Client: A phenylalanine on one of the target's strands marks this site, with loops and a helix close by. The target is the phage-derived Gp49-like protein from Bacteroidales, possibly just one domain of it.

The target sequence is MCYICTMEKEIRETYHSEEYDKYYNCLDEKIKAKYDYVESIIKTQYVVNKKFVKILEGTEFYEARVSVGTNEYRTIIFAIDARSFMESKRVIFLNSFLKKDTKQYKGEIEIARHIMNKYIVEDNDND

The starting binder, a nanobody, is DVQLQASGGGSVQAGGSLRLSCVASQNVDDFLSTGWYRQVPGSQRERVALIYNGYPYYAGSVEGRFTISRDNAKNSIYLQMNNLKPEDSAVYYCRAKDERSYWGQGTQVTVSS

A model of the two together, with the target as the first chain:
């Protein structure tokens, strides 16, 4: 694919919760750059490799995945406008954490659901 | 187009229970979200409970007392309301949403102390 042909527009809009921004803003610049790269992949690629985005089985969420050295960072994300991430055009980043073990997921999913409750309440569909 | 028919409202004493039903003209799984809102005269309509992308979300004031569910075979959405309080008195509306919102007519719930 030629360079000019690959200057594609973004196919997904991304939104950040306050909780996500708080975590992100405390990351050092090297880690932020990796976060930005994965967000760029989410915004531009219809099919996103499982290395970057994976479904959280048994939940309504996906996780964005960032690796820096031996550290694995995870962000719980939600496809706002579609039943699947692949078909979505609008994705919200809810909360983020450094993965230490799989036991963290239950608590982080509950935090993500609390954040979702805030944003659903703020839905201004005034039909 | 999509039509929703709500029913099940009534009068109960505080601490009582009611079950609201909403029958849709098509499969409720076709919608991105389905749920219940309520309105007291003079106030804005507020979210009570919503199934959004398969998971239920509740207003804090009803969590633990109300349960939303659906039956796809019957094109129906339900709201089980337990331990009712006078402040739950309102007209309850069902809603189904994809890119547009579709609203049922209201059903009155009245809780007396």
């Amino acid at each position: 694919m030629c360079y000019i042909c690959t200057m594609e527009k973004e196919i997904r809009e991304t939104y950040h919760s306050e909780e996500y921004d708080k975590y992100y803003n405390c990351l050092d610049e090297k880690i932020k750059a990796k976060y930005d790269y994965v967000e760029s992949i989410i915004k531009t690629q219809y099919v996103v490799n499982k290395k970057f985005v994976k479904i959280l089985e048994g939940t309504e969420f996906y996780e964005a995945r960032v690796s820096v050295g031996t550290n694995e960072y995870r962000t719980i994300i939600f496809a706002i406008d579609a039943r699947s991430f692949m078909e979505s055009k609008r994705v919200i980043f809810l909360n983020s954490f450094l993965k230490k073990d799989t036991k963290q997921y239950k608590g982080e999913i509950e935090i993500a659901r609390h954040i979702m409750n805030k944003y659903i309440v703020e839905d201004n569909d005034n039909d | 187009d999509v039509q929703l028919q709500a029913s099940g409202g009534g009068s109960v004493q505080a601490g009582g229970s009611l079950r609201l039903s909403c029958v849709a003209s098509q499969n409720v799984d076709d919608f991105l979200s389905t749920g219940w809102y309520r309105q007291v005269p003079g106030s804005q309509r507020e979210r009570v409970a919503l199934i959004y992308n398969g998971y239920p979300y509740y207003a804090g004031s009803v969590e633990g007392r109300f349960t939303i569910s659906r039956d796809n075979a019957k094109n129906s959405i339900y709201l089980q309301m337990n331990n009712l309080k006078p402040e739950d008195s309102a007209v309850y509306y069902c809603r189904a949403k994809d890119e547009r919102s579709y609203w049922g007519q209201g059903t009155q719930v009245t809780v007396s102390s």

How do the two meet?

Consultant: Numbering each chain sequentially, that residue is the target's Phe78. The binder's CDR2 covers it and the helix bearing Arg113, Met116 and Asn117. CDR1 meets the target's loop from Asp81 to Arg83, and CDR3 reaches its acidic tail. All structures and binding outcomes here are predictions from modelled interfaces, not measurements. Each round is compared with the parent, the best design so far.

Client: The first round combines L32I, Y55M and Y58Q. What do the original residues touch?

Consultant: Leu32 in CDR1 rests on the target's Asp81 and Ala82. In CDR2, Tyr55 lies against target Thr59, Glu60 and Arg113 and hydrogen-bonds to the backbone of Gly58 and Thr59, while Tyr58's backbone bonds to target Asn117. The predicted effect is strongly negative, with no reliable pose, so the parent stays. Methionine lacks tyrosine's ring and hydroxyl, but any of the substitutions could be responsible.

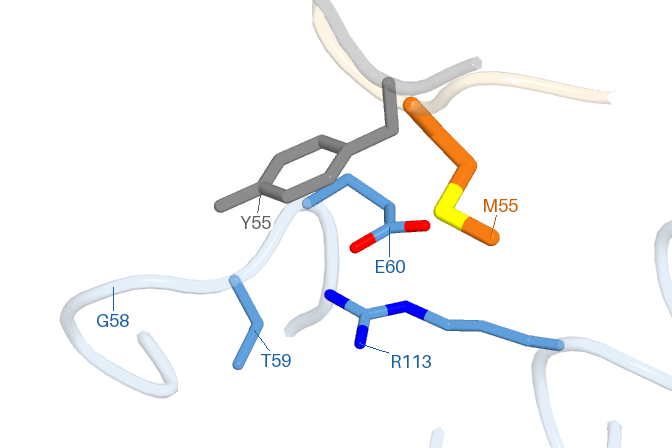
Y55M laid onto the parent's pose near target Gly58, Thr59, Glu60 and Arg113, with the old side chain gray, the new orange and the target blue. Each close-up shows one of several predicted models, with close polar atoms joined by dashes; some don't hold up in repeat predictions, and the text doesn't count them.

Client: What about Y52F, K97N and S101D?

Consultant: Tyr52 in CDR2 nestles against the target's Phe78, Met116 and Ile120 and hydrogen-bonds to its Ile80 backbone. In CDR3, Lys97 forms a salt bridge with target Asp125, and Ser101 bonds to Asp125 and Asp127. By the model, this variant is less likely to bind, and it is dropped. Its placement is uncertain; losing the hydroxyl and making CDR3 more negative beside an acidic tail may both hurt.

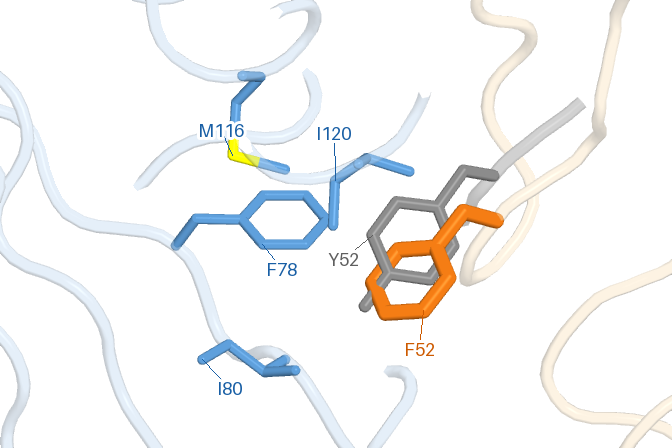
Y52F with target Phe78, Ile80, Met116 and Ile120.

Client: And D30T with N53S?

Consultant: Asp30 in CDR1 grazes the target's Arg83, and Asn53 in CDR2 leans on its Phe78. The predicted effect is positive, making this the new parent. Ser53 still meets Phe78, while Thr30 has no lasting contact. The binder's Tyr37 and Lys97 gain packing on target Asp125 and Asn124 respectively, and its Arg47 loses a bond to Asn117. A smaller residue may fit better beside Phe78, though the two substitutions aren't separated.

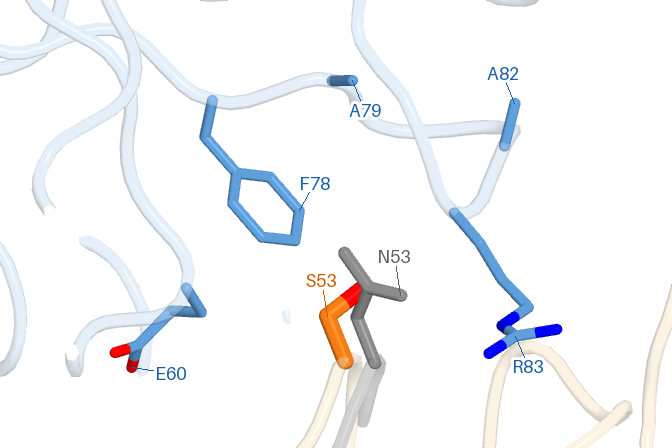
N53S with target Glu60, Phe78, Ala82 and Arg83.

Client: What happens with Y57F alone?

Consultant: Tyr57 in CDR2 hydrogen-bonds to the target's Glu60 and lies across its Met116, Asn117 and Val121. The model makes the variant much less likely to bind and gives it no dependable pose. We keep the parent. Only a hydroxyl is removed, which suggests that the bond to Glu60 anchors the ring.

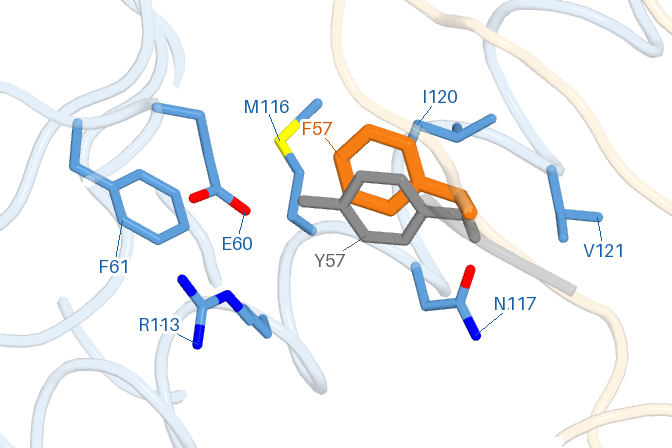
Y57F with target Glu60, Met116, Asn117 and neighbors.

Client: Next is K97R.

Consultant: In this parent, Lys97 touches the target's Asn124 and bonds to its Asn126 backbone. Binding becomes more likely, by the model, and Arg97 is carried forward. The arginine only brushes target Ile80, and the binder's Ser33 and Tyr37 let go of the tail. However, framework Arg47 now bonds to target Asn117, including its backbone, and packs against Ile120. The benefit may therefore be indirect, through better seating on the helix.

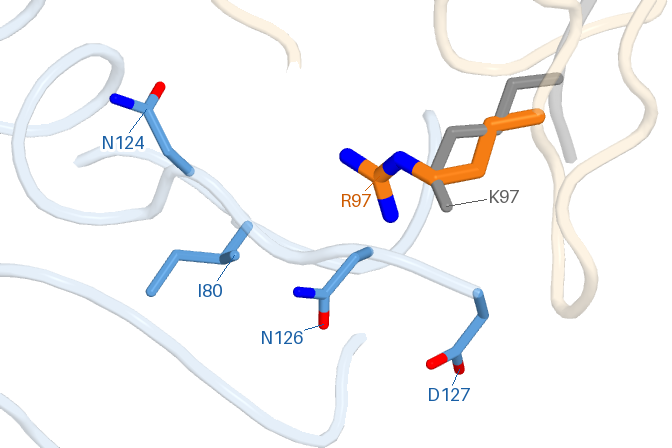
K97R with target Ile80, Asn124, Asn126 and Asp127.

Client: How do T30Y, L50W and Y52N fare?

Consultant: Thr30's backbone now bonds to the target's Arg83, and Leu50 in CDR2 skims its Ile120. Tyr52 still holds target Phe78, Met116, Ile120 and the Ile80 backbone. A large negative effect is predicted, leaving the parent in place. No clear pose emerges. Asparagine probably cannot fill the ring's hydrophobic seat, and tryptophan may crowd it.

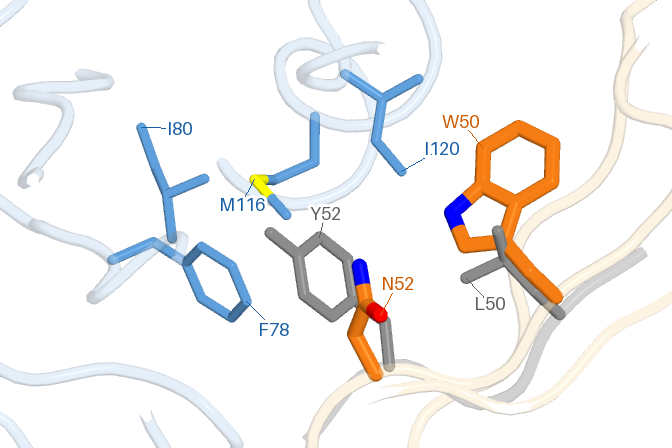
Y52N and L50W with target Phe78, Ile80, Met116 and Ile120.

Client: And F31Y, T34V and Y58L?

Consultant: In CDR1, Phe31 lightly touches the target's Arg83, and Thr34 has no regular partner. Tyr58 just reaches target Asn117. This combination is more likely to bind, by the model, and becomes the parent. Tyr31 and Val34 engage the target no more than their predecessors, but Leu58's backbone bonds to Asn117. That may reflect a better-settled main chain, though no single substitution can take the credit.

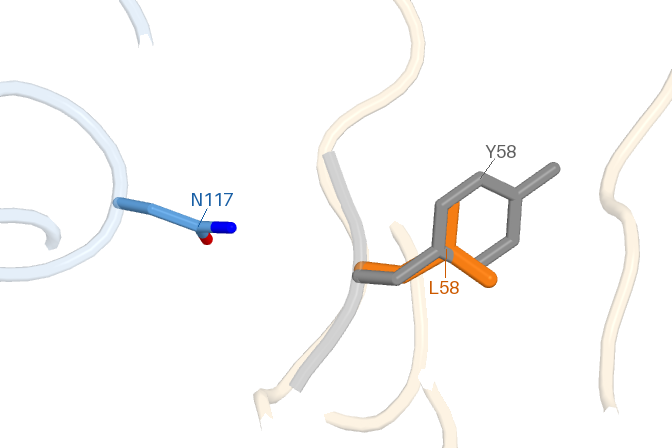
Y58L with target Asn117.

Client: What does L58H do?

Consultant: Leu58's contact is that backbone bond to the target's Asn117. Predicted binding is essentially unchanged, so leucine stays. His58 makes the same bond, which presumably explains the tolerance. The binder's Arg97 also ceases to sit near the like-charged target Arg90, with no evident net gain.

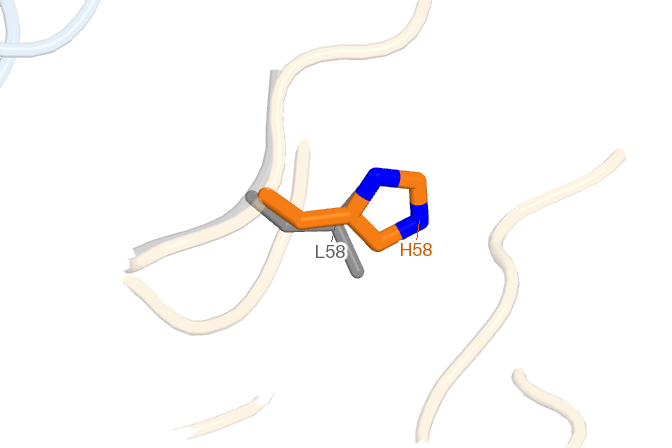
L58H, with no target residue close enough to draw.

Client: Then L32M, Y57L and L58I?

Consultant: Leu32 covers the target's Asp81, Ala82 and Arg83. Tyr57 bonds to target Glu60 and spans Arg113, Met116, Asn117 and Ile120, while Leu58 keeps its backbone bond. The variant is far less likely to bind, by the model, and is set aside without a settled pose. Leu57 cannot bond to Glu60, a plausible cause, although the other substitutions may contribute.

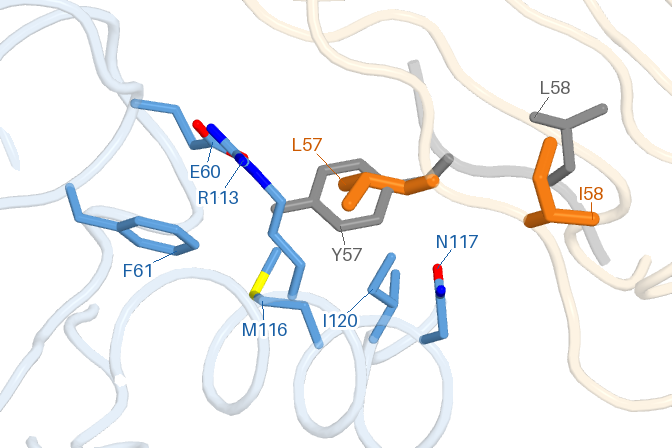
Y57L and L58I with target Glu60, Arg113, Met116, Asn117 and Ile120.

Client: What about L32M by itself?

Consultant: It replaces the same leucine on the target's loop from Asp81 to Arg83. The predicted effect is sharply negative, so Leu32 remains. Met32 touches the same residues, so the contacts don't explain the drop. Perhaps leucine's compact, branched shape fits better than a flexible chain.

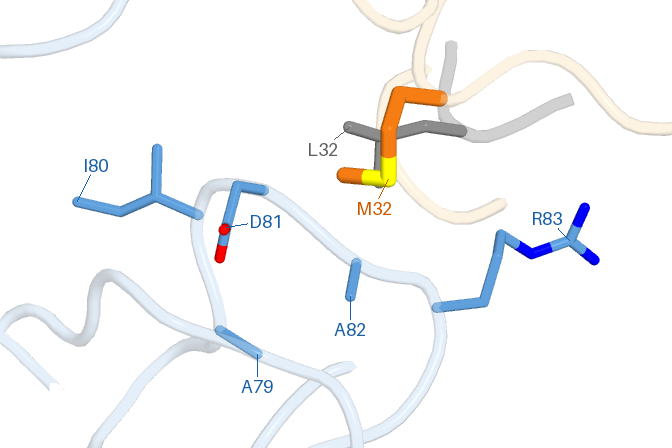
L32M with target Asp81, Ala82, Arg83 and neighbors.

Client: How about Y31M, Y52Q and Y57P?

Consultant: Tyr31 is at the fringe of the target's Arg83. Tyr52 and Tyr57 share target Met116 and Ile120, bonding to the Ile80 backbone and Glu60 respectively. The modelled chance of binding falls steeply, and the parent stands. There is no trustworthy pose, probably because both CDR2 rings are gone, and proline may distort the backbone too.

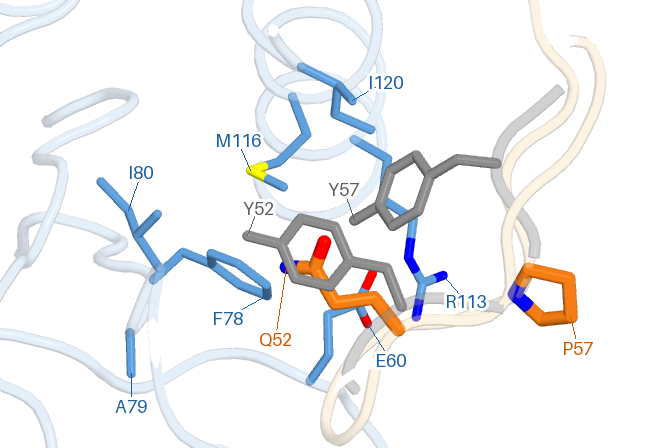
Y52Q and Y57P laid onto the parent's pose, with target Glu60, Phe78, Ile80, Met116 and Ile120.

Client: And L58H paired with R100D?

Consultant: Leu58 bonds through its backbone to the target's Asn117, and Arg100 in CDR3 has no stable contact. The predicted effect is about neutral, and the parent is retained. His58 preserves the bond and Asp100 finds no partner, which may be why reversing the charge matters little. The binder's Leu32 loses touch with target Arg83, and its Arg97 again leaves target Arg90.

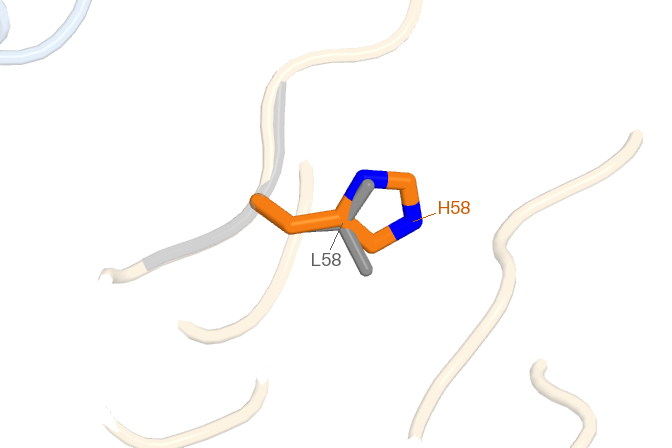
L58H, with no target residue within drawing range.

Client: What of S53Q, Y55P and R95T?

Consultant: Ser53 sits against the target's Phe78, Tyr55 against its Glu60 and Arg113, and Arg95 in CDR3 now has no consistent partner. By the model, binding is much less likely, so none is kept. With no credible pose, I can only infer that proline removes packing and reshapes CDR2, or that glutamine crowds Phe78.

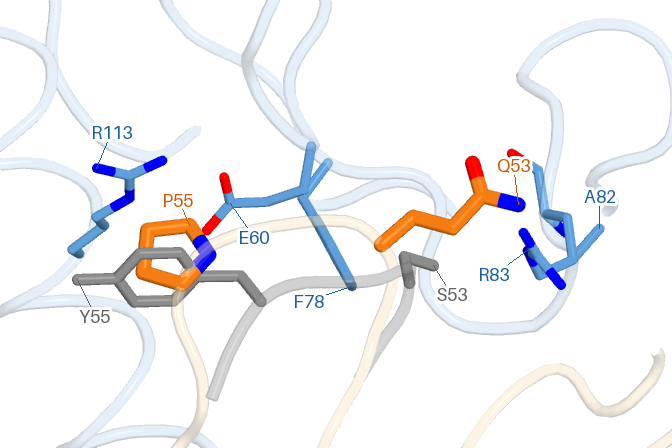
S53Q and Y55P laid onto the parent's pose, with target Glu60, Phe78 and Arg113.

Client: Now L32R, S53F and Y57F.

Consultant: Leu32 lies on the target's loop around Ala82, Ser53 on its Phe78, and Tyr57 links its Glu60 to the helix. The prediction is heavily negative, with no convincing pose, and the parent continues. Y57F has already shown a large predicted cost alone. Charge at position 32 and bulk at 53 may add to it.

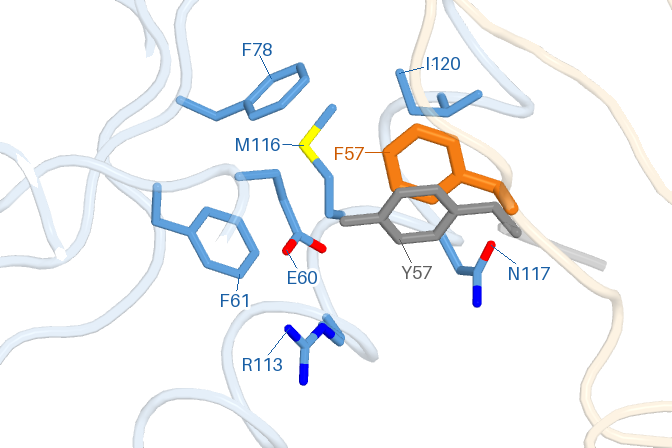
Y57F with target Glu60, Phe78, Arg113, Met116 and Ile120.

Client: What about V34T, R95Q and E99R?

Consultant: Val34 in CDR1 and Arg95 and Glu99 in CDR3 all lack persistent target contacts. The model finds this variant more likely to bind, and it takes over as parent. The new residues make no lasting contacts either, and the binder's Leu32 slips off target Arg83. The contacts leave the gain unexplained; altered loop shape or charge distribution is possible.

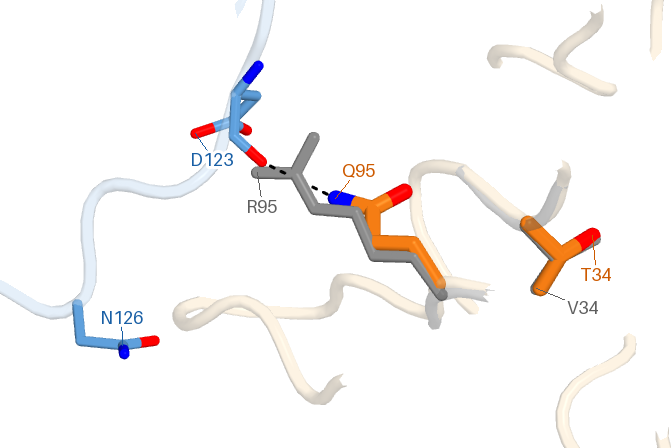
R95Q and V34T with target Asp123 and Asn126.

Client: And Y57N, R97D and S101R?

Consultant: Tyr57 bonds to the target's Glu60 and rests on its Arg113, Met116 and Ile120. Arg97 is near target Arg90, and Ser101 now has no fixed partner. The predicted effect is large and negative, so the parent holds. No pose is well defined. Aspartate might suit Arg90, but asparagine is probably too short to replace tyrosine's bond and packing.

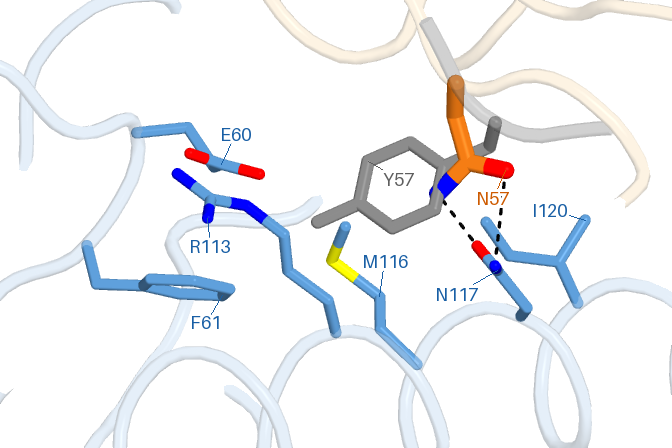
Y57N with target Glu60, Arg113, Met116 and Ile120.

Client: How do S53N, Q95R and S101A compare?

Consultant: Ser53 touches the target's Phe78, while Gln95 and Ser101 have no steady hold. This design is less likely to bind, by the model, and is not adopted. Yet Asn53 keeps Phe78, adds packing on target Arg83 and bonds to its backbone. Arg95 forms a salt bridge with target Asp125, and Ala101 meets Asp127. The binder's Tyr31 loses its backbone bond to Arg83, so the new contacts may come at CDR1's expense.

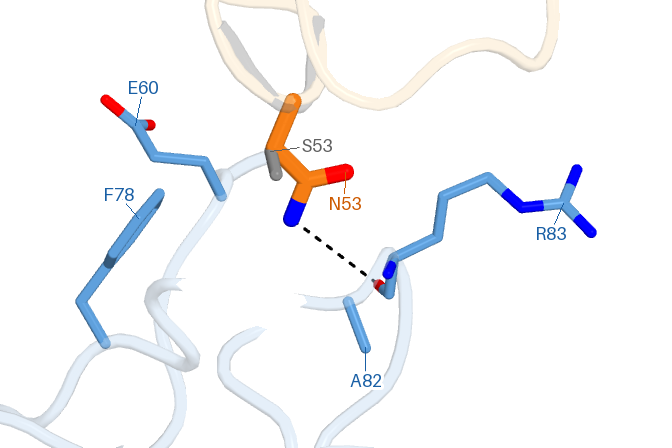
S53N with target Glu60, Phe78, Ala82 and Arg83.

Client: Which design is best overall?

Consultant: The parent from round fifteen, which carries D30T, F31Y, N53S, Y58L, R95Q, K97R and E99R, with Thr34 restored. By the model, it is far more likely to bind than the start, and its predicted interface is confident.

Its sequence is DVQLQASGGGSVQAGGSLRLSCVASQNVDTYLSTGWYRQVPGSQRERVALIYSGYPYLAGSVEGRFTISRDNAKNSIYLQMNNLKPEDSAVYYCQARDRRSYWGQGTQVTVSS

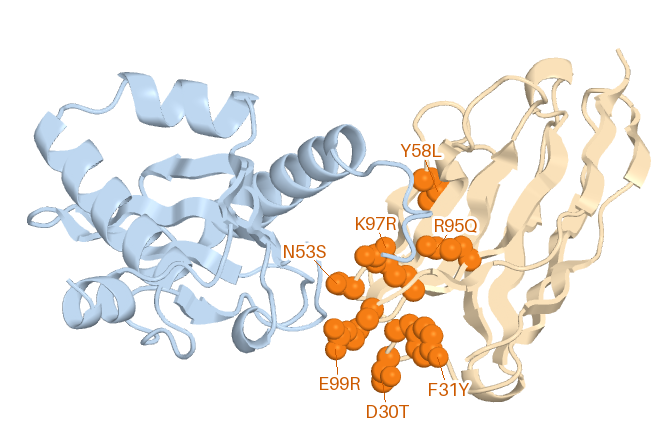
The whole final complex, with the target pale blue, the binder pale orange and side chains that differ from the start as orange spheres.

Client: So what does this target want from a binder?

Consultant: The predictions favor tyrosines in CDR2. The clearest case is Tyr57, which lies on the target's helix and needs its hydroxyl, apparently for Glu60. Tyr52 covers target Phe78, Met116 and Ile120, and Tyr55 meets Glu60 and Arg113, although both are only ever replaced alongside other residues.

Around that core, they favor leucine at binder position 32, a small serine at 53, arginine at 97, and framework Arg47 against target Asn117 and Ile120. Binder positions 29 to 31 hold target Arg83 through their backbone. Position 58 does likewise with Asn117 and accepts leucine or histidine.

The predictions argue against removing the CDR2 tyrosines or swapping Leu32 even for methionine. Nor do they reward chasing the target's acidic tail, since the best design makes no steady contact with it.